Side-chain replacements in a minibinder directed at a DinB family protein

A lysine stood out on a helical face of the target, a DinB family protein from Acidobacteriota, offering both a hydrocarbon stem and a positive tip. A 79-residue minibinder was modelled against this face. Every structure and binding outcome below was computed, and none was measured.

Target sequence: MEIVAKVKTKLKLQDYRPGAIGSLLDEYERAVYDLKKVLEDVSDDAYVLVADAETKDEDCRSIETIMNHVVRAGKHYIRYIRESLSMEASPVESSKFAKDDIAVELDKVIAETEAVFLGRWDEINEKMTSVYINSGWGVRYNIDQMLEHAVVHILRHRRQIEKFKLILENN

Starting binder sequence: PEYEIEIIRGAMETPNGNPTFLALLLYSEELPEPVLVFLRIFKNDDGEAAVRVEGVPEDAEDLVDDFIDELFEEYDYDL

In silico complex, binder last:
């Protein structure tokens, strides 16, 4: 028996997830990978330093608060999708992960998201625009739109962290 | 319940390409959906490879322990 799970280095057709939902999950995974790469050279000290003391958004003061917000948001997206599909969903708990744990938590978010769709790709791809999500911030999404939001959320915060790294370097 | 295990994700690879994070789905015909289990392989205080497990049901602990033994036979975790 071969127990193999790898970071992709050469893609095959069977490596692509099916349909529109599958392609969005592929891009979500790539966005998370790129975010983890940006964190690789951030020291433990830089991770917790306040880079923006003036922001009104407490989640955006440091790399640590941004990354924990990203993980919590990813867990909320899973909850919303599961609720829209009448699946059981756990509450999202408050947490404050250290740098070494945050990458694992992002991998858990991707695995939990994929687990919703495994064995159901055709069903979900057919239903994606007709299954209805009420977010916690008053916006109504379908599943396609929720995953698009999830991907863009990672991209926006990766850019923010890149800016924080420049700010912290100039100290 | 009788479980089957599928690896659905591996990440945080050693230089040899061996994953130190794994996500498993445990399938049983008796359950409405599979159970998600996470494994984290790390170097303990004695310098030996060890595994942290999250989410395993009590009735699957022996099965997952056997899976971990097979994993360590397949992969050399010289961390």
């Amino acid at each position: 028996m071969e127990i193999v799970a790898k970071v992709k280095t050469k893609l095959k057709l069977q490596d692509y997830r099916p349909g529109a939902i599958g392609s969005l999950l592929d891009e979500y995974e790539r966005a998370v990978y790129d975010l983890k790469k940006v964190l690789e050279d951030v020291s433990d000290d830089a991770y917790v330093l306040v880079a923006d003391a003036e922001t009104k958004d407490e989640d955006c003061r440091s790399i640590e608060t941004i990354m924990n917000h990203v993980v919590r948001a990813g867990k909320h997206y899973i909850r919303y999708i599961r609720e829209s599909l009448s699946m059981e969903a756990s509450p999202v708990e408050s947490s404050k992960f250290a740098k070494d744990d945050i990458a694992v938590e992002l991998d858990k978010v991707i695995a939990e998201t994929e687990a919703v769709f495994l064995g159901r790709w055709d069903e979900i791809n057919e239903k994606m625009t007709s299954v209805y999500i009420n977010s916690g911030w008053g916006v109504r999404y379908n599943i396609d739109q929720m995953l698009e939001h999830a991907v863009v959320h990672i991209l926006r915060h990766r850019r923010q962290i890149e800016k924080f790294k420049l700010i912290l370097e100039n100290n | 319940p009788e479980y089957e295990i599928e690896i659905i994700r591996g990440a945080m690879e050693t230089p040899n390409g061996n994953p130190t994070f794994l996500a498993l789905l445990l399938y049983s015909e008796e359950l409405p959906e599979p159970v998600l289990v996470f494994l984290r392989i790390f170097k303990n205080d004695d310098g030996e490879a060890a595994v942290r497990v999250e989410g395993v049901p009590e009735d699957a602990e022996d099965l997952v322990d056997d899976f971990i033994d097979e994993l360590f036979e397949e992969y050399d975790y010289d961390l």

That lysine, Lys108, initially lay against binder Phe21 and Phe38 and formed a salt bridge with binder Glu54. The binder's strands also covered target Val104, Ala111 and Glu112, while its helix met target Ile3. Each mutant carried one replacement and was compared with the template, the best design up to that point.

For the arginine 9 to histidine mutant, the predicted strength of binding shrank. On the binder's first strand, Arg9 had formed salt bridges with target Glu29 and Asp107. Histidine made hydrogen bonds to these acids but lost touch with Ala111. A shorter, largely neutral side chain probably suited the acidic patch less well.

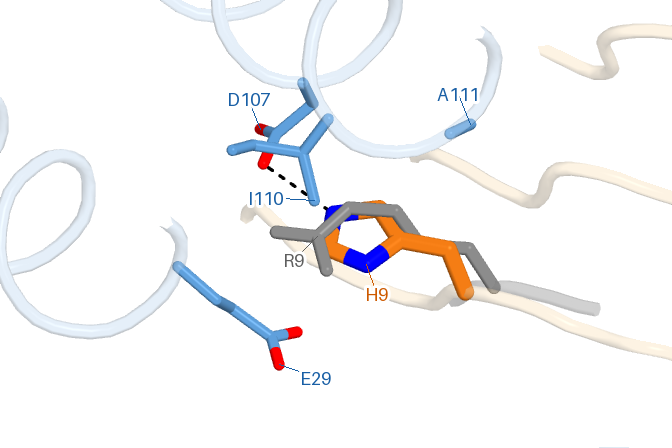
Arginine 9 to histidine near target Glu29, Asp107, Ile110 and Ala111, with the old side chain gray, the new one orange and target residues blue. Throughout, dashed lines are the polar contacts of just the one model drawn; the description keeps to bonds found in a majority of the models.

With tyrosine 27 to arginine, the modelled association was favored over that of the template. Tyr27, on the second strand, had made no consistent contact, and arginine only grazed target Leu118. So slight a contact did not explain the gain. The mutant became the template.

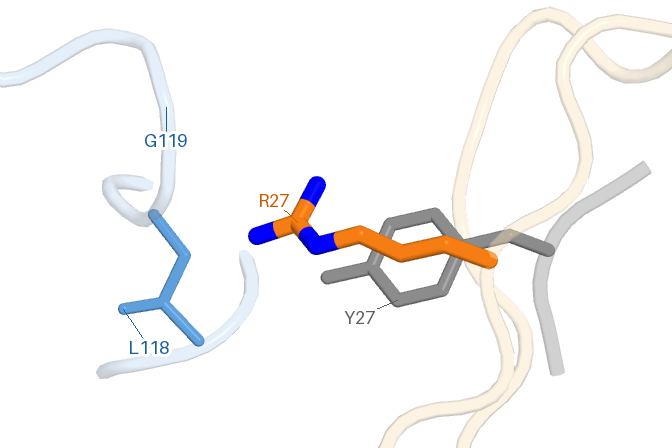
Tyrosine 27 to arginine near target Leu118 and Gly119.

Phenylalanine 21 to tyrosine seemed to hurt predicted binding severely. The second-strand ring had rested against target Val104, Asp107 and Lys108, and the mutant could not be placed reliably. The added hydroxyl may have lacked room or a hydrogen-bonding partner.

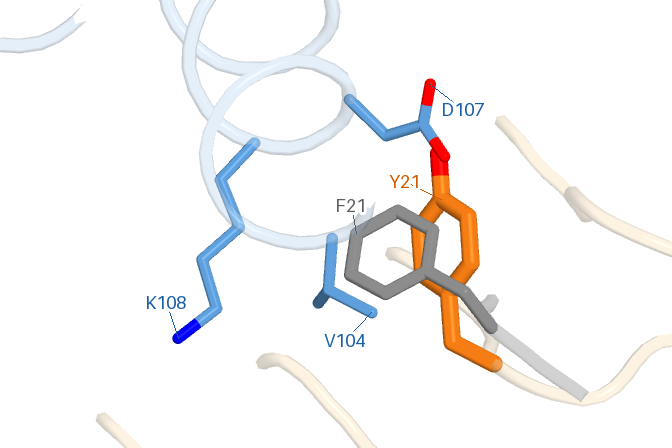
Phenylalanine 21 to tyrosine near target Val104, Asp107 and Lys108.

Introduced into the template, arginine 27 to lysine impaired modelled binding. The light touch on target Leu118 disappeared, as did the packing of binder Arg9 against target Asp107. Since lysine kept the positive charge, charge alone was unlikely to explain the advantage of arginine.

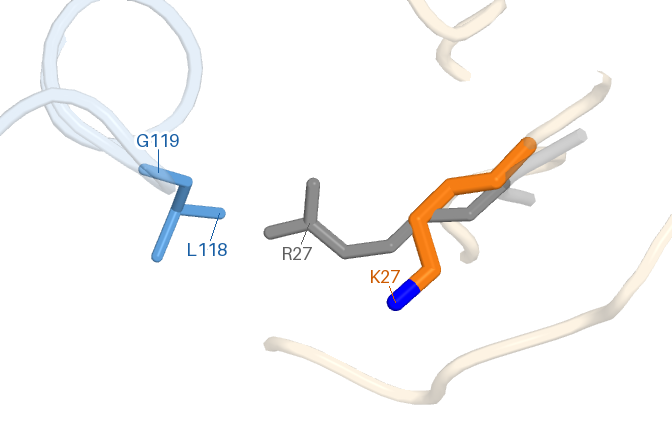
Arginine 27 to lysine near target Leu118 and Gly119.

The consequence of leucine 25 to phenylalanine was an improvement in predicted binding. Leucine, on the second strand, had only skimmed target Ala115 and Leu118, whereas the ring lay across both and reached Ala111 and Glu114. It plausibly filled space left open by the small alanines. The binder also shifted: its Ile7 took over from Ile8 against target Leu118, Ile8 made a backbone hydrogen bond with target Val4, and Arg9 left target Glu29. This mutant became the template.

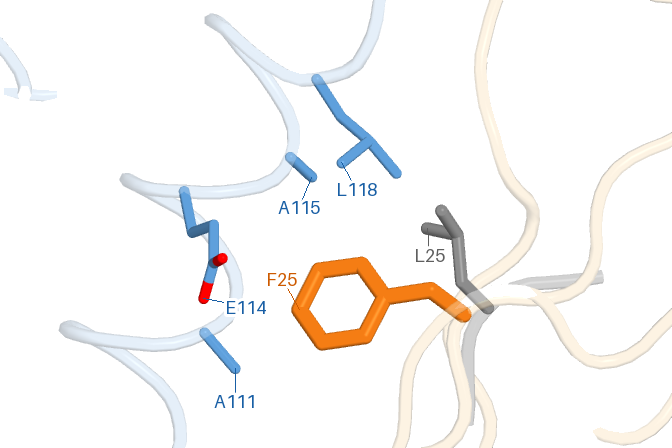
Leucine 25 to phenylalanine near target Ala111, Glu114, Ala115 and Leu118.

For glutamate 54 to leucine, the expected strength of binding fell sharply. From the fourth strand, the glutamate had paired with target Lys108, and without it no dependable pose emerged. Leucine could offer nothing to the lysine's charged tip, a likely cause of the loss.

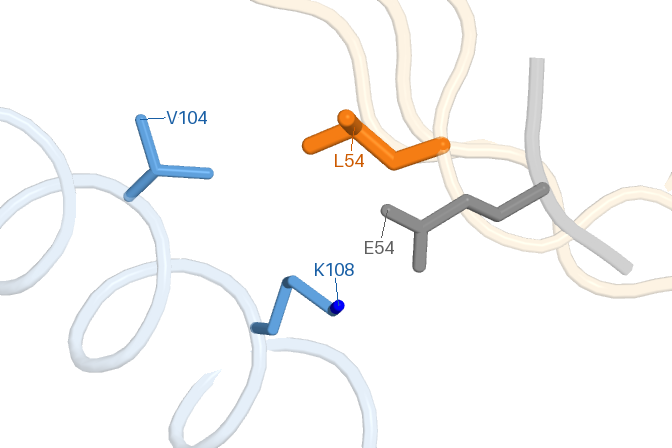
Glutamate 54 to leucine near target Val104 and Lys108.

For the binder carrying leucine 36 to tyrosine, the computed association was strongly disfavored. Leu36, on the third strand, had sat against target Glu112 and Ala115. The mutant's placement was uncertain, but a long, rigid phenol may have been too large to fit so close to the helix.

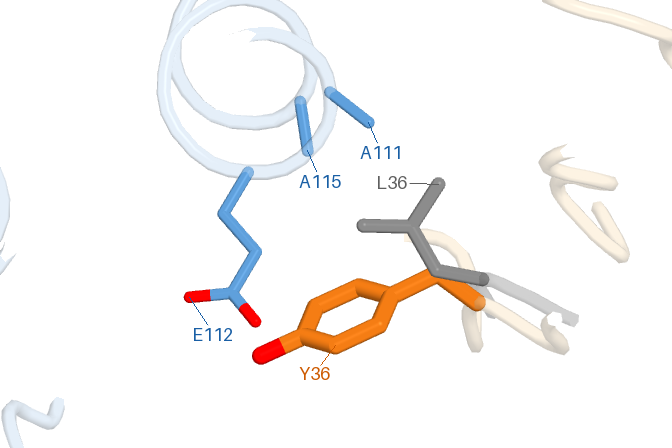
Leucine 36 to tyrosine near target Ala111, Glu112 and Ala115.

Arginine 9 to tyrosine appeared very damaging to predicted binding. In this template, Arg9 bridged to target Glu114, despite the nearby positive charges of Lys6 and Arg17. Tyrosine instead touched target Lys6, Ile110 and Ala111 and hydrogen-bonded to Glu29. The binder moved, breaking the backbone bond between its Ile8 and target Val4. The new contacts apparently could not offset the lost charge pair and displaced strand.

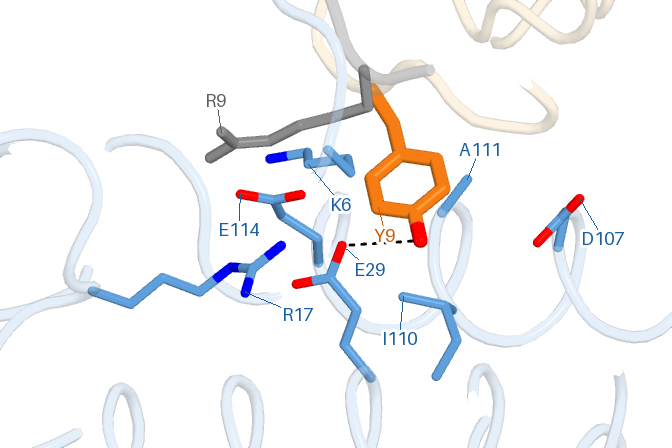
Arginine 9 to tyrosine near target Lys6, Glu29, Ile110, Ala111 and Glu114.

Placed in the template, arginine 9 to isoleucine greatly impaired modelled binding. Isoleucine could not reproduce the salt bridge to target Glu114, and no trustworthy pose was obtained. Together with histidine and tyrosine, it suggested that this position needed a long, positive side chain.

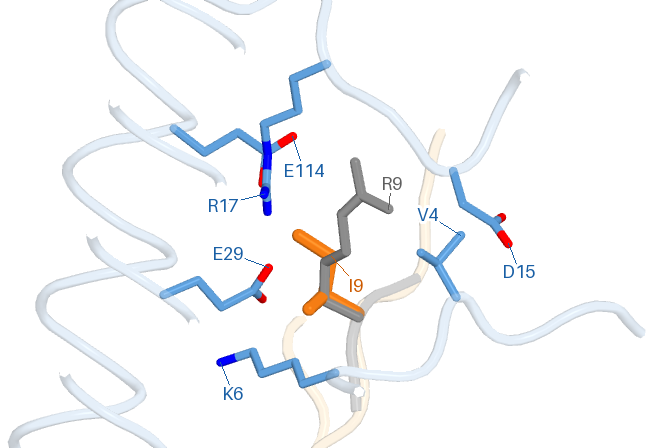
Arginine 9 to isoleucine near target Lys6, Arg17, Glu29 and Glu114.

Following glycine 10 to valine, predicted binding worsened markedly. Gly10, on the first strand, had shared a backbone hydrogen bond with target Val4. Valine instead met target Lys6, the binder shifted, and its Ile8 also lost the bond to Val4. A branched side chain probably prevented the close approach of backbones that glycine allowed.

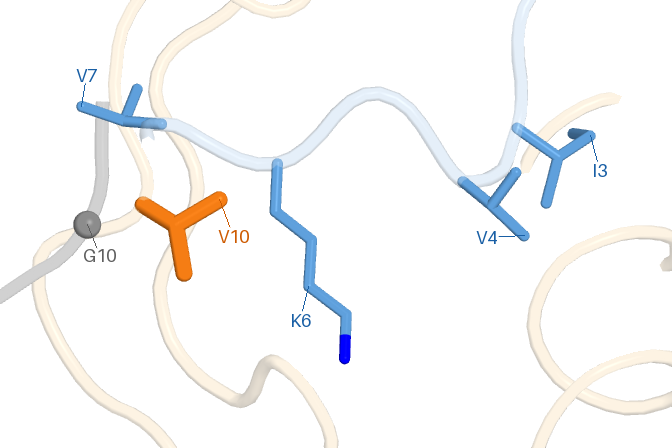
Glycine 10 to valine near target Ile3, Val4, Lys6 and Val7.

For the alanine 11 to phenylalanine mutant, the computed strength of binding grew. The first-strand alanine had touched only target Asp107. Phenylalanine kept that contact and extended to Glu29, Ile110 and Ala111, while its backbone hydrogen-bonded to target Lys36. The ring seemed to occupy the patch that binder Arg9 had covered in the starting design, burying nonpolar surface beyond the reach of a methyl group. The mutant became the template.

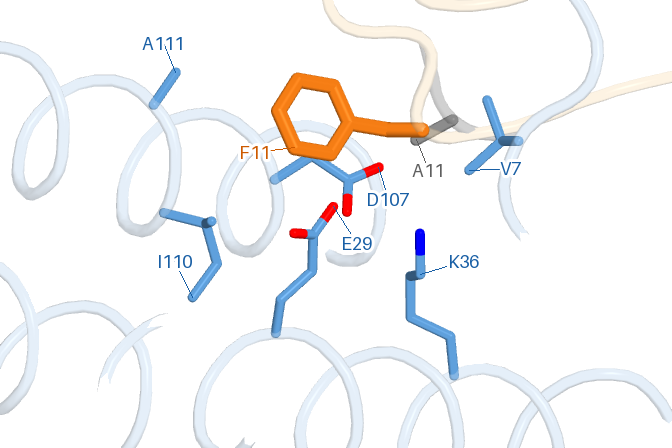
Alanine 11 to phenylalanine near target Glu29, Lys36, Asp107, Ile110 and Ala111.

With phenylalanine 25 to glutamate, the predicted association was heavily disfavored. The ring's broad contact dwindled to a brush with target Ala115 and Leu118, and the binder shifted, drawing its Glu6 and Ile7 off Leu118. A carboxylate was presumably ill suited to a largely nonpolar patch bordered by target Glu114.

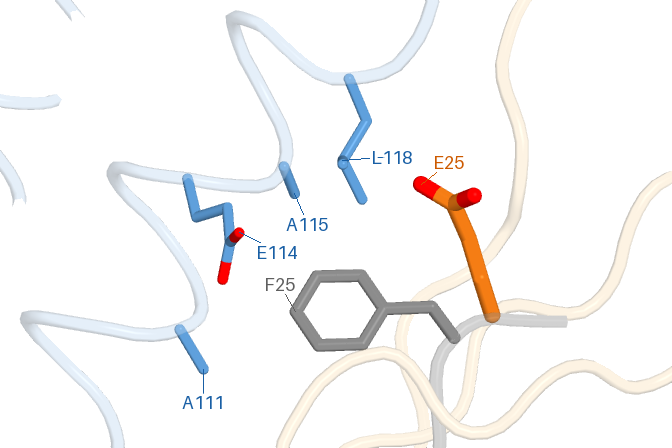
Phenylalanine 25 to glutamate near target Ala111, Glu114, Ala115 and Leu118.

Phenylalanine 25 to leucine seemed to weaken modelled binding greatly. The restored leucine scarcely reached target Ala115 and Leu118 and gave up Ala111 and Glu114. As it introduced no charge, the result implied that hydrophobicity was insufficient here without the ring's size and shape.

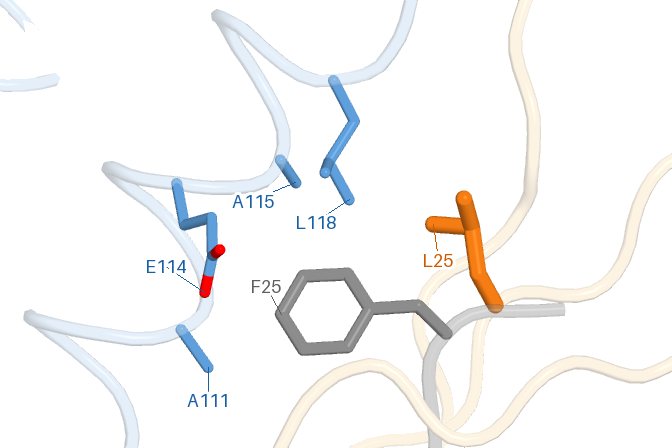
Phenylalanine 25 to leucine near target Ala111, Glu114, Ala115 and Leu118.

Made in the template, glutamate 13 to tyrosine severely impaired predicted binding. This first-strand glutamate had only marginal contact with target Ala5 and Thr9, yet the mutant had no credible placement. The contacts did not account for so large an effect.

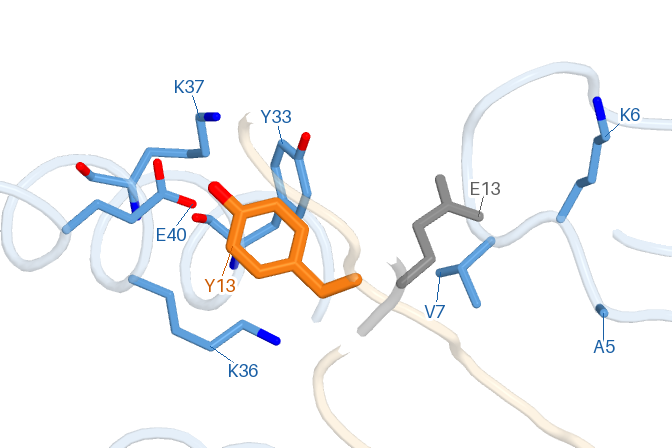
Glutamate 13 to tyrosine, laid onto the template's pose, near target Ala5, Lys6, Val7, Tyr33, Lys36 and Lys37.

The effect of glutamate 13 to aspartate was that computed binding worsened. The shorter acid exchanged faint contacts with target Ala5 and Thr9 for one with Lys8, and binder Phe11 lost target Ala111. Retaining the charge was thus not enough, perhaps because the replacement disturbed the seating of the nearby ring.

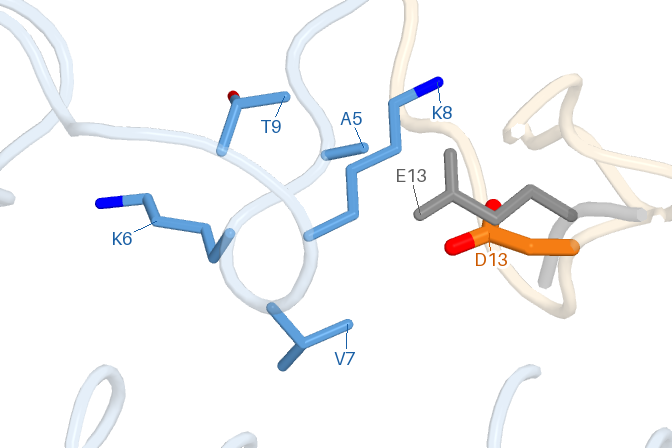
Glutamate 13 to aspartate near target Ala5, Lys8 and Thr9.

For phenylalanine 11 to histidine, the expected strength of binding declined. Like the original alanine, histidine touched only target Asp107, losing Glu29, Ile110, Ala111 and the backbone bond to Lys36. The patch appeared to prefer a larger, less polar ring.

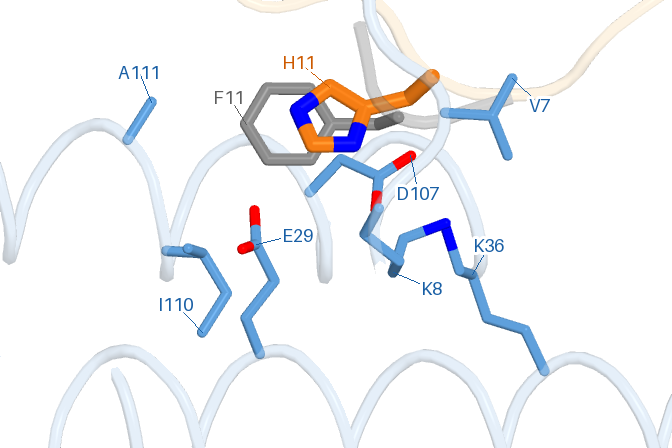
Phenylalanine 11 to histidine near target Glu29, Lys36, Asp107, Ile110 and Ala111.

For the binder carrying leucine 71 to methionine, the predicted association was on par with that of the template. Leu71, in the binder's helix, had just reached target Ile3, and methionine made no lasting contact. This peripheral contact probably contributed little, and the template was retained.

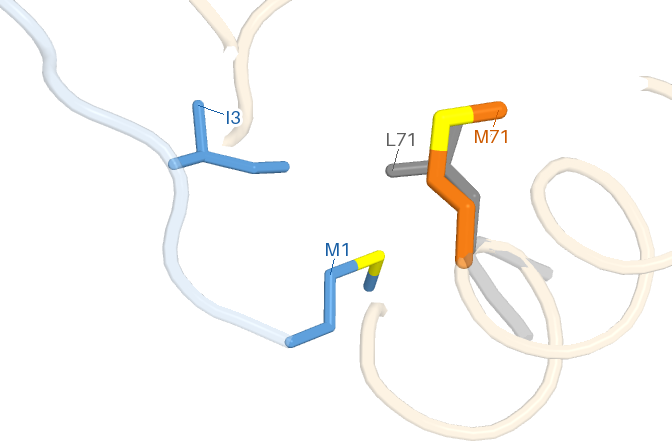
Leucine 71 to methionine near target Met1 and Ile3.

Glutamate 54 to glutamine appeared to hurt modelled binding badly. The salt bridge to target Lys108 became a hydrogen bond. Elsewhere, binder Phe11 lost target Ile110 and Ala111, and binder Arg40 lost its bond to the backbone of target Asp100. Because glutamine nearly matched glutamate in shape, this result, like that with leucine, pointed to the negative charge as the important feature.

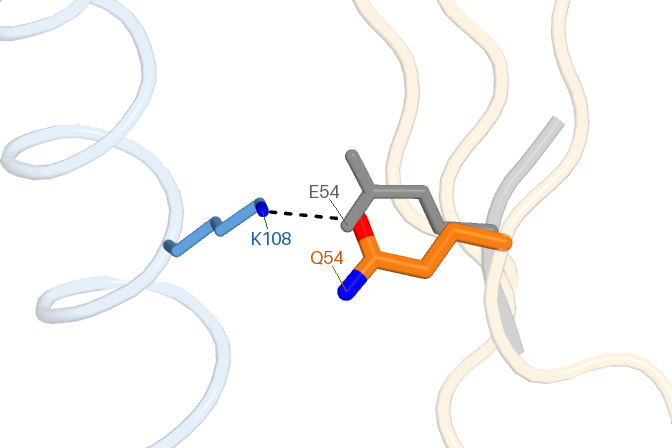
Glutamate 54 to glutamine near target Lys108.

The best design overall combined tyrosine 27 to arginine, leucine 25 to phenylalanine and alanine 11 to phenylalanine. It was predicted to bind far better than the starting design, and its interface was modelled with confidence.

Final binder sequence: PEYEIEIIRGFMETPNGNPTFLALFLRSEELPEPVLVFLRIFKNDDGEAAVRVEGVPEDAEDLVDDFIDELFEEYDYDL

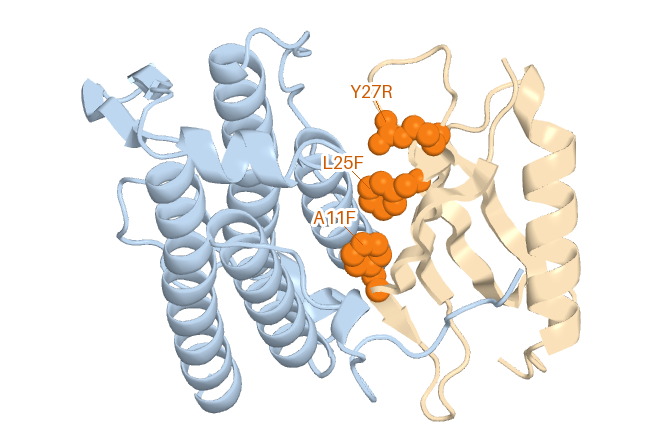
The whole final complex, with the target pale blue, the binder pale orange and the side chains that differ from the start as orange spheres.

Taken together, the predictions favored nonpolar cover along the target helix from Val104 to Leu118, flanked by charge pairs. Phenylalanine was preferred at binder position 11, over target Ile110 and Ala111, at position 21, beside Val104 and Lys108, and at position 25, over Ala115 and Leu118. Leucine suited position 36. Target Lys108 called for a glutamate at binder position 54, and target Glu114 for an arginine at position 9. Glycine at position 10 appeared to let the backbones meet, while Glu13 and Arg27 were preferred for less evident reasons. Binder Phe38, Glu33 and Arg40 also joined the interface, the latter two pairing with target Arg82 and Asp101, but were not varied.

The predictions argued against neutralizing binder position 9 or 54, putting smaller or more polar side chains at 11 or 25, adding bulk at 10, and introducing tyrosine at 13, 21 or 36. In these models, added size paid off where a small or loosely fitting residue faced uncovered nonpolar surface on the target helix.